# Substitutions in a nanobody designed against AAC3-I

The target was bacterial AAC3-I: MGQNMEIDNFLKIERLAENDLPKFIQLIRLFEAVFEMKNFSIPDSEHLQKLLNQNNFYVFVALLENKIVGGLTSYVLEQYYSEKPLAYIYDLAVDTNWQRQGIGKKLITATNQFYTEKGFEEVFVQADKVDDYALDFYRSTKPTAEEQVVHFYYTLKN

The starting nanobody, numbered sequentially along its chain, was: QVQLVESGGGLVQAGDSLRLSCAASGRGFSTSVMGWFRQALGKEREFVAVIGWSGRTKYYTDSVKGRFTISRDNAKNTVYLQMNSLKPEDTAVYYCARRPPMLTPRGQRRLNSIYWGQGTQVTVSS

Structure prediction before any mutation:
Amino acid sequence: MGQNMEIDNFLKIERLAENDLPKFIQLIRLFEAVFEMKNFSIPDSEHLQKLLNQNNFYVFVALLENKIVGGLTSYVLEQYYSEKPLAYIYDLAVDTNWQRQGIGKKLITATNQFYTEKGFEEVFVQADKVDDYALDFYRSTKPTAEEQVVHFYYTLKN
Amino acid sequence: QVQLVESGGGLVQAGDSLRLSCAASGRGFSTSVMGWFRQALGKEREFVAVIGWSGRTKYYTDSVKGRFTISRDNAKNTVYLQMNSLKPEDTAVYYCARRPPMLTPRGQRRLNSIYWGQGTQVTVSS
């Protein structure tokens, strides 16, 4: 309502570049807060910089007056059935004080636009089937389709 | 601080019913995914039931389907497990679990985001 009009005037969606390590760290701290991660130790700056330098990992953030209020991470999967890659949206979060104001949808829109311009075949994302908050959000972004899959885990001894 | 306190456990006979309650404190209960897990002596903790924030979505492990019902009352910050037709193999410590909604493919595996209660013992004699 009135807050949505204020947000639209000042909200920026930005794709992080190699020199945006401080913003990437701030997004990771936002993930920590929104996911309520206990005893989390952020990896070394060198590791995070390596991720930003790679051409298979893209980060999008939402900024209000230079403060990160949301963002998502995504990975590129090269295919051997097509020359067009797939993009996998991994983590997405919006600051709890700013949720339900369209920020997450704008992040998805910007991400889809970016990968469309790069000639990708598809952007896909997964959510826990019991997490109907997350399901409601993704359904509201009007995906082409949704499918049910089983996600198997193999814990490795490292 | 999020705290979860289970109650309602006890010693019962096979075929009996019990209702477990989990009272949650702290913010965020009404958007949380809530669940029940159990751990029998000498075994790993196993999933029993889970319920989404709205109460619309519920899942159960196969061995309890048709006998157990998970529910929640967001006004009371409480989640329940109604256990009917109890069997000796249901004997375990039952734990309440809470996590925030997460737009992540590893939600169930992001263990450091899960809050656990202290547990309540359920013992079913034959």
């Amino acid at each position: 309502m009135g807050q949505n009009m204020e947000i639209d005037n000042f909200l920026k969606i930005e794709r992080l570049a190699e020199n945006d390590l401080p913003k990437f760290i701030q997004l990771i701290r936002l993930f920590e807060a929104v996911f309520e991660m206990k005893n989390f130790s952020i990896p070394d700056s060198e590791h995070l910089q390596k991720l930003l330098n790679q051409n298979n990992f893209y980060v999008f953030v939402a900024l209000l007056e230079n403060k990160i209020v949301g963002g998502l991470t995504s990975y590129v999967l090269e295919q051997y059935y097509s020359e067009k890659p797939l993009a996998y949206i991994y983590d997405l979060a919006v600051d709890t004080n700013w949720q339900r104001q369209g920020i997450g949808k704008k992040l998805i829109t910007a991400t889809n636009q970016f990968y469309t311009e790069k000639g990708f075949e598809e952007v896909f994302v997964q959510a826990d089937k019991v997490d109907d908050y997350a399901l409601d959000f993704y359904r509201s972004t009007k995906p082409t389709a949704e499918e049910q899959v089983v996600h198997f885990y193999y814990t490795l001894k490292n | 601080q999020v705290q979860l306190v289970e109650s309602g456990g006890g010693l019962v006979q096979a075929g009996d019913s019990l209702r477990l309650s989990c009272a949650a404190s702290g913010r965020g209960f009404s958007t949380s995914v809530m669940g029940w897990f159990r751990q029998a002596l000498g075994k790993e903790r196993e999933f029993v039931a889970v319920i989404g924030w709205s109460g619309r979505t519920k899942y159960y492990t196969d061995s309890v389907k048709g006998r157990f019902t998970i529910s929640r009352d967001n006004a009371k910050n409480t989640v329940y497990l109604q256990m009917n037709s109890l069997k000796p193999e249901d004997t375990a410590v039952y734990y309440c679990a809470r996590r925030p909604p997460m737009l992540t493919p590893r939600g169930q595996r992001r263990l450091n985001s899960i809050y656990w209660g202290q547990g309540t013992q359920v013992t079913v004699s034959s």

None of these binders was made or assayed; all structures and effects on binding are predictions.

## Design 1: Val33Ile

Val33, in the binder's CDR1, rested against target Asp131. Under the Val33Ile variant, interaction with the target was predicted to be essentially unaffected.

Isoleucine also reached target Val130, but binder Arg99 lost its salt bridge to target Asp131, and binder Gln108 left target Asp128. These changes may have cancelled out. The starting sequence remained the working design.

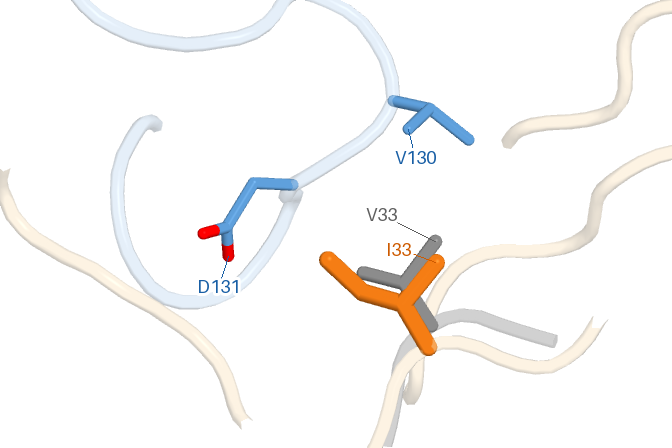
Val33Ile beside target Val130 and Asp131, with the old side chain in gray, the new one in orange and target residues in blue. Throughout, dashed lines are the polar contacts of just the one model drawn; the text goes by what most predictions agree on, which may be fewer bonds.

## Design 2: Asn112Glu and Tyr115Phe

In CDR3, Asn112 touched target Met37 and hydrogen-bonded to target Lys38, while Tyr115 lay against target Glu36 and Lys38, hydrogen-bonding to the former. The computed verdict on Asn112Glu with Tyr115Phe was probably no real difference in affinity.

The packing and the backbone pairing with target Lys38 survived, suggesting that the other hydrogen bonds, now lost, had added little. Neither substitution was kept.

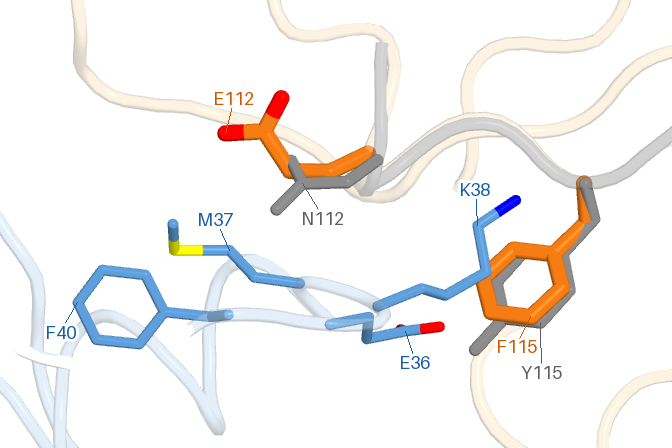
Asn112Glu and Tyr115Phe with target Glu36, Met37, Lys38 and Phe40.

## Design 3: Thr57Asn and Asn112Tyr

Thr57 in CDR2 touched target Val130, and binder Asn112 engaged target Met37 and Lys38. When Thr57Asn and Asn112Tyr were evaluated together, the binder was modelled as about as tight as the working design.

Asn57 added a hydrogen bond to target Asp132, whereas Tyr112 gave up the old contacts and only grazed target Phe35 and Glu36. One change possibly offset the other, and neither was retained.

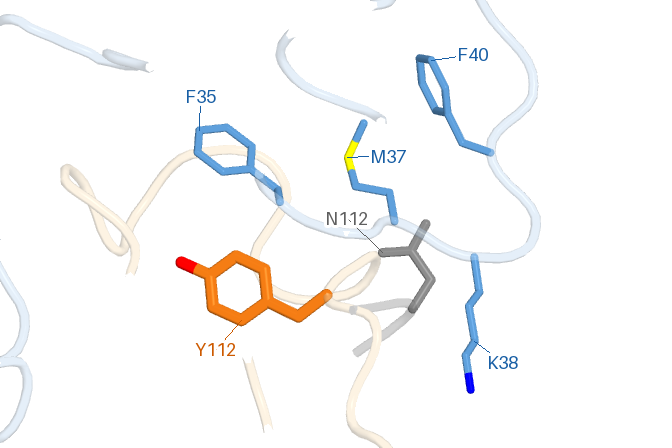
Asn112Tyr with target Phe35, Met37, Lys38 and Phe40.

## Design 4: Gly107Leu

Gly107 in CDR3 had no consistent contact with the target. With Gly107Leu, the interaction was predicted to be favoured, and this became the working design.

Leucine only brushed target Asp91, but contacts shifted elsewhere. Binder Thr31 met target Tyr133, and binder Trp53 gained hydrogen bonds to target Asp132 and Asp136, while some CDR3 contacts disappeared. Replacing a flexible glycine may have restricted the loop and reseated the binder.

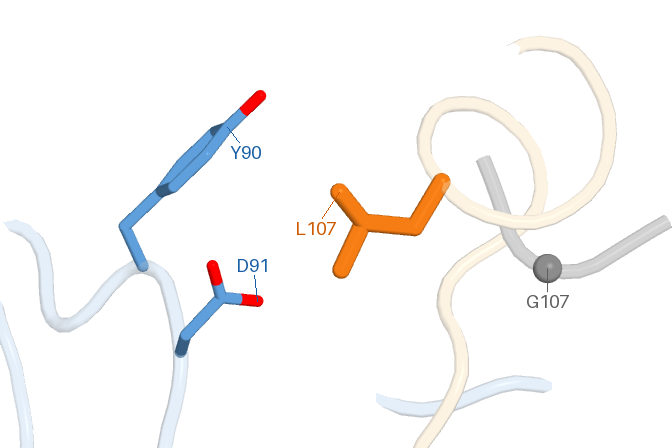
Gly107Leu with target Tyr90 and Asp91, the old binder superimposed on the new pose.

## Design 5: Gly52Ala

Gly52 in CDR2 lay just within reach of target Val130 and Asp132. For Gly52Ala, the prediction was a probable loss in affinity.

Alanine packed against both residues, but its neighbour Trp53 lost hydrogen bonds to target Asp132 and Asp136, including one from its backbone. Even a methyl group seemed enough to displace this loop, and glycine stayed.

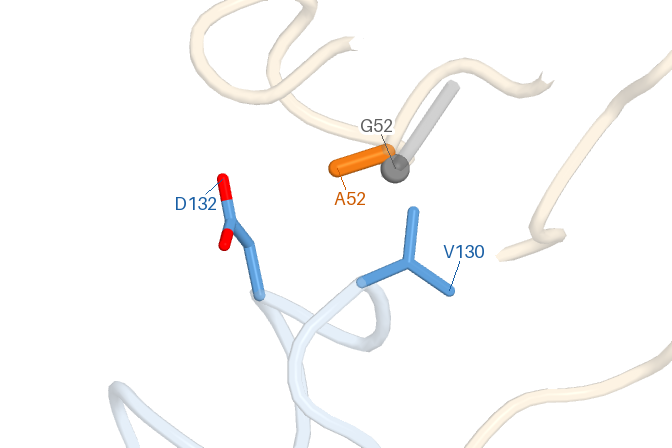
Gly52Ala with target Val130 and Asp132.

## Design 6: Val50Gly

Val50 in CDR2 sat against target Val130. On evaluation, Val50Gly gave a binder expected to be looser than the working design.

Glycine scarcely reached that valine, and binder Trp53 lost hydrogen bonds to target Asp132. Gains in CDR3 apparently could not compensate for the missing hydrophobic support, and the substitution was dropped.

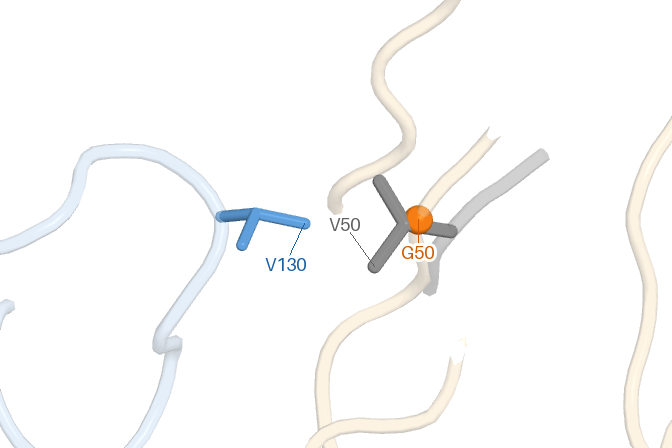
Val50Gly with target Val130.

## Design 7: Val33Ile

Binder Val33, still against target Asp131, was again changed to isoleucine, now with Leu107 present. Under this variant, the computed interaction was favoured, and Ile33 joined the working design.

Isoleucine again spanned target Val130 and Asp131. This time binder Thr104 and Pro105 gained contacts with target Gln126 and Asp128 respectively, and binder Asn112 paired with the backbone of target Lys38. The value of the extra carbon probably depended on how Leu107 had positioned the binder.

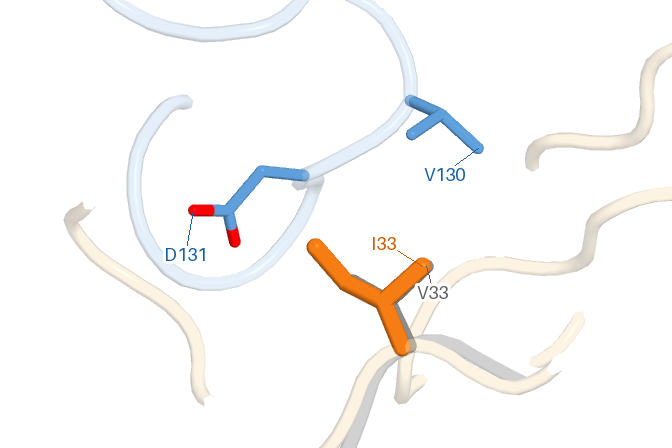
Val33Ile with target Val130 and Asp131.

## Design 8: Thr57Asp

Binder Thr57 now touched target Val130 and Asp132. The modelled reading of Thr57Asp was probably a loss in affinity.

Aspartate gave up that packing and set a negative charge beside target Asp132. Repulsion was the likely cause, since the similarly shaped but neutral asparagine had been tolerated in an earlier pair. Threonine was retained.

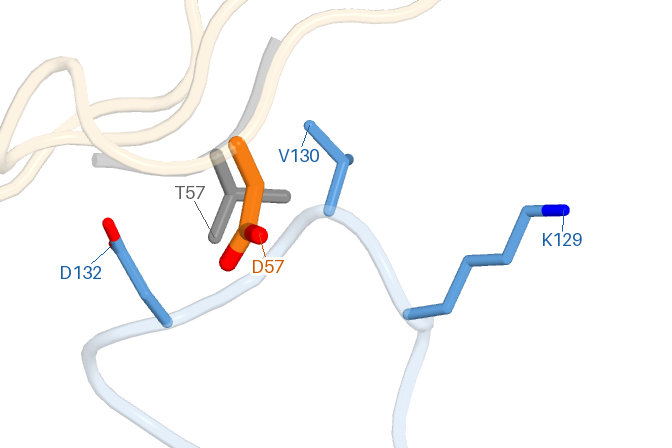
Thr57Asp with target Lys129, Val130 and Asp132.

## Design 9: Val50Ile and Trp53Ser

In CDR2, Val50 touched target Val130, while Trp53 covered target Asp132 and Tyr133 and hydrogen-bonded to the aspartate. Evaluated together, Val50Ile and Trp53Ser gave a binder predicted to be tighter than the working design, and both were carried forward.

Ile50 kept the valine contact, and Ser53 kept only a backbone hydrogen bond to target Asp132. Fuller packing at position 50 or less crowding at 53 may have helped, but the contacts alone did not explain the gain.

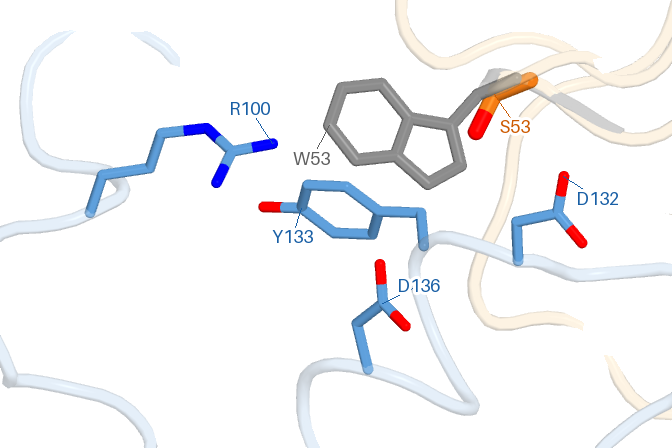
Trp53Ser with target Arg100, Asp132, Tyr133 and Asp136.

## Design 10: Pro105Asn

Pro105 in CDR3 leaned on target Asp128. Under Pro105Asn, interaction with the target was predicted to be strongly disfavoured.

Asparagine instead paired its backbone with target Tyr90, while binder Met102 lost contact with target Tyr133 and Ala134. Proline's rigid ring had probably maintained a loop shape that positioned its neighbours, and it remained in place.

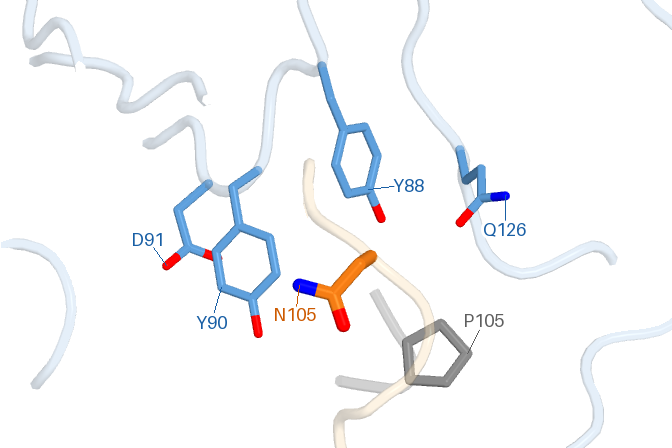
Pro105Asn with target Tyr88, Tyr90, Asp91 and Gln126, the old binder superimposed on the new pose.

## Design 11: Ile50Val and Ser54Thr

In CDR2, Ile50 contacted target Val130, and Ser54 hydrogen-bonded to target Asp132 through both backbone and side chain. The prediction for Ile50Val with Ser54Thr was probably no real change in affinity.

All these contacts persisted, as suited two conservative changes. This hinted that Trp53Ser had driven the earlier gain, although Thr54 could have masked a cost of Val50. The working design was unchanged.

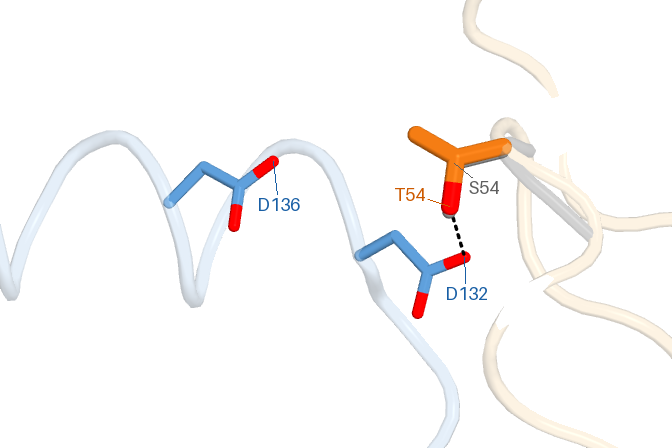
Ser54Thr with target Asp132 and Asp136.

## Design 12: Ser53Tyr and Ser54Glu

Binder Ser53 and Ser54 both hydrogen-bonded to target Asp132. When Ser53Tyr and Ser54Glu were assessed, the resulting binder was computed to be looser than the working design.

Tyr53 lay against target Asp132, Tyr133 and Asp136 and hydrogen-bonded to the last. However, the serines' bonds vanished, and Glu54 brought its negative charge near target Asp136. Repulsion was plausible, though the two effects could not be separated. Both substitutions were discarded.

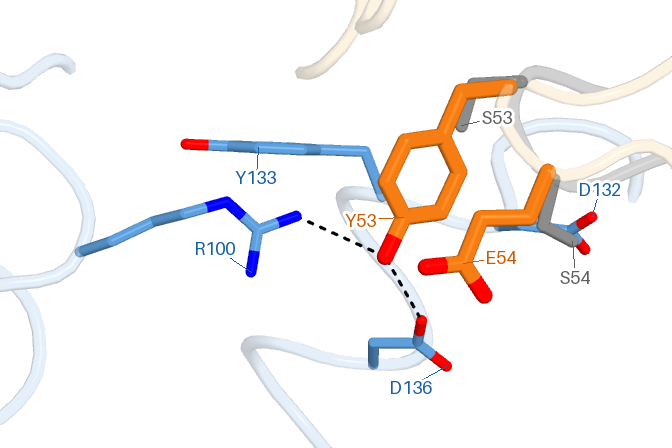
Ser53Tyr and Ser54Glu with target Arg100, Asp132, Tyr133 and Asp136.

## Design 13: Tyr115Lys

Binder Tyr115 rested on target Glu36 and Lys38 and hydrogen-bonded to the glutamate's backbone. With Tyr115Lys, the modelled interaction was disfavoured.

Lysine lost target Glu36 and placed a positive charge next to target Lys38. Given the earlier tolerance of phenylalanine, the missing ring or the like charges probably mattered more than the hydroxyl. Tyrosine stayed.

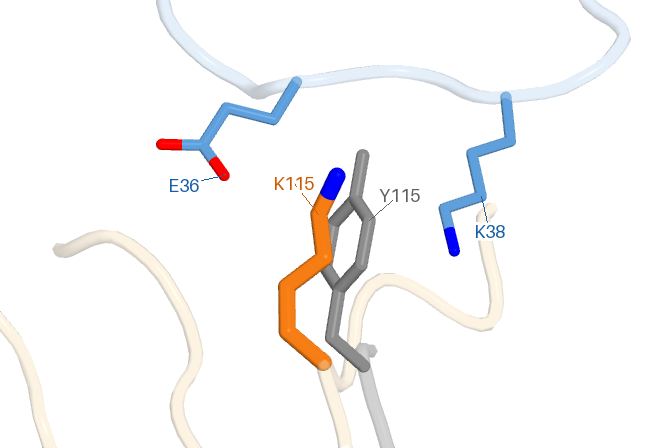
Tyr115Lys with target Glu36 and Lys38.

## Design 14: Arg98Phe

Arg98, at the start of CDR3, formed a salt bridge with target Glu36. The computed verdict on Arg98Phe was a probable drop in affinity.

Phenylalanine made only glancing contact with the glutamate. An uncharged ring presumably could not replace the ion pair, and arginine was kept.

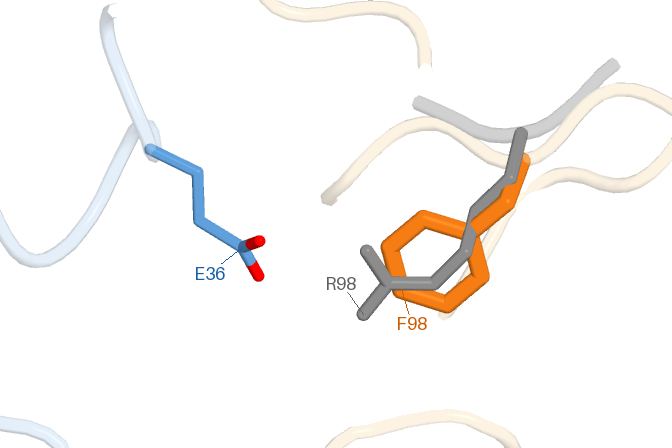
Arg98Phe with target Glu36.

## Design 15: Ile33Val and Gln108Ser

Binder Ile33 touched target Val130 and Asp131, whereas Gln108 in CDR3 no longer had a stable target partner. Evaluation of Ile33Val with Gln108Ser predicted a far looser binder than the working design, and neither was adopted.

Val33 still reached both residues and Ser108 made no lasting contact, although binder Thr104 lost target Gln126. Undoing the earlier isoleucine gain probably contributed, but the contacts explained neither the size of the loss nor each substitution's share.

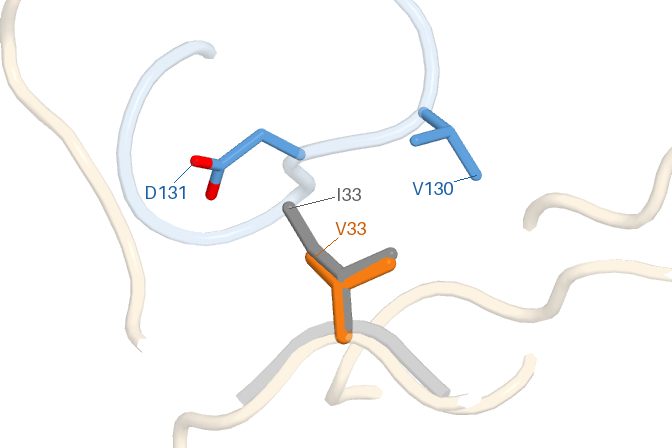
Ile33Val with target Val130 and Asp131.

## Design 16: Leu103Phe

Leu103 in CDR3 nestled against target Phe35. Under the Leu103Phe variant, binding was expected to be heavily disfavoured.

Phenylalanine found no stable contact, and its neighbours Met102 and Thr104 lost target Tyr138 and Gln126 respectively. The larger, flat ring probably did not fit where leucine had, despite being hydrophobic too. Leucine remained.

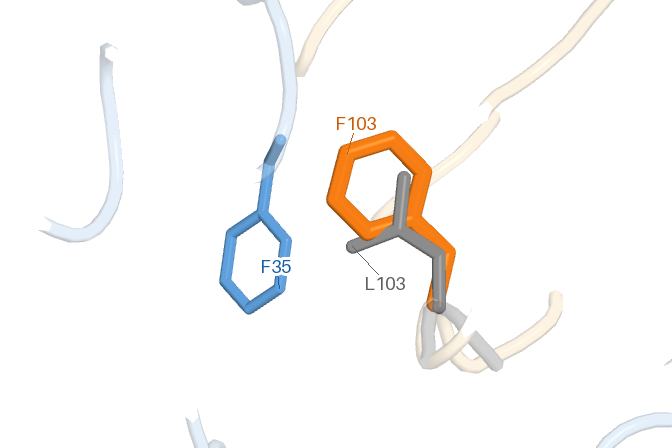
Leu103Phe with target Phe35.

## Design 17: Met102Leu

Met102 in CDR3 lay against the target's helical Tyr133, Ala134, Phe137 and Tyr138, with its backbone hydrogen-bonded to target Asp131. For Met102Leu, the prediction was probably weaker affinity.

Leucine preserved the hydrogen bond but no longer reached target Phe137 or Tyr138. The site seemed to suit the longer, unbranched methionine, which was retained.

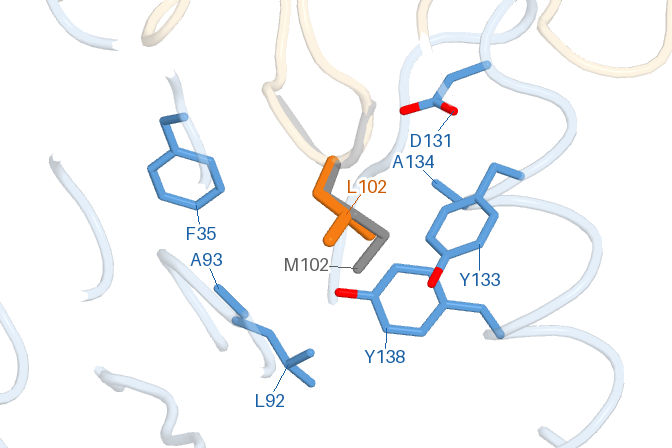
Met102Leu with target Phe35, Leu92, Ala93, Asp131, Tyr133, Ala134 and Tyr138.

## Design 18: Arg27Lys and Leu107Thr

Arg27 in CDR1 grazed target Glu36, and binder Leu107 now rested on target Tyr90. With Arg27Lys and Leu107Thr under evaluation, the binder was modelled as about as tight as the working design, and neither was kept.

Lys27 only skimmed target Glu36 and Asn97, as Thr107 did target Tyr90 and Asp91. This suggested that having a side chain to restrain the loop at position 107 mattered more than leucine's own packing.

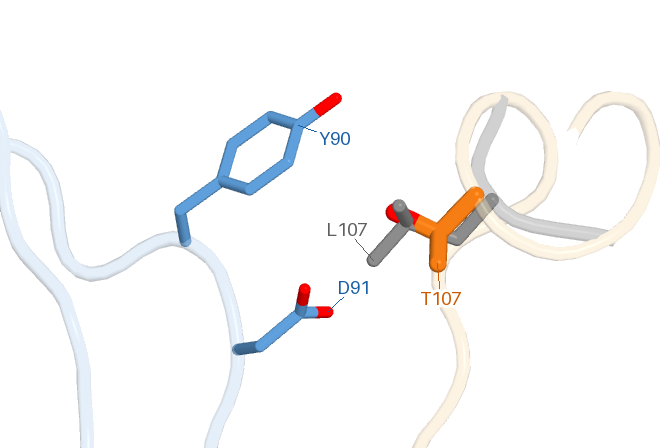
Leu107Thr with target Tyr90 and Asp91.

## The final design and the target's preferences

The best design was Design 9, which carried Val33Ile, Val50Ile, Trp53Ser and Gly107Leu. Its interface was modelled with confidence, and it was predicted to bind far better than the starting nanobody.

Its sequence was: QVQLVESGGGLVQAGDSLRLSCAASGRGFSTSIMGWFRQALGKEREFVAIIGSSGRTKYYTDSVKGRFTISRDNAKNTVYLQMNSLKPEDTAVYYCARRPPMLTPRLQRRLNSIYWGQGTQVTVSS

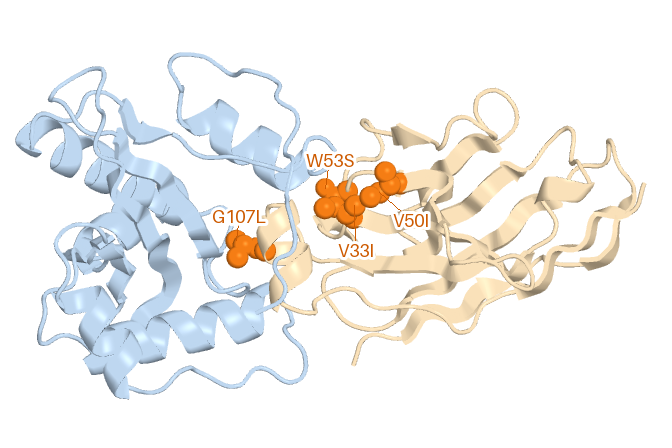
The final complex, with the target in pale blue, the binder in pale orange and side chains that differ from the start as orange spheres.

Around target Val130, the predictions favoured branched hydrophobic side chains: isoleucine at binder position 33, once Leu107 was present, and valine or isoleucine at 50. Facing target Asp132 and Asp136, they favoured a compact CDR2, with glycine at 52, probably serine at 53, and small, neutral hydrogen-bond donors at 54 and 57.

In CDR3, they favoured arginine at 98 for target Glu36, a long, flexible methionine at 102 for the target's aromatic helix face, and leucine at 103 for target Phe35. They also preferred proline at 105, a residue larger than glycine at 107, and an aromatic ring at 115.

The predictions argued against acidic residues at binder positions 54 and 57, a positive charge at 115, added bulk at 52 or 103, and removal of the side chain at 50. New contacts were not enough in themselves when they came at the expense of charge matching or, apparently, loop shape.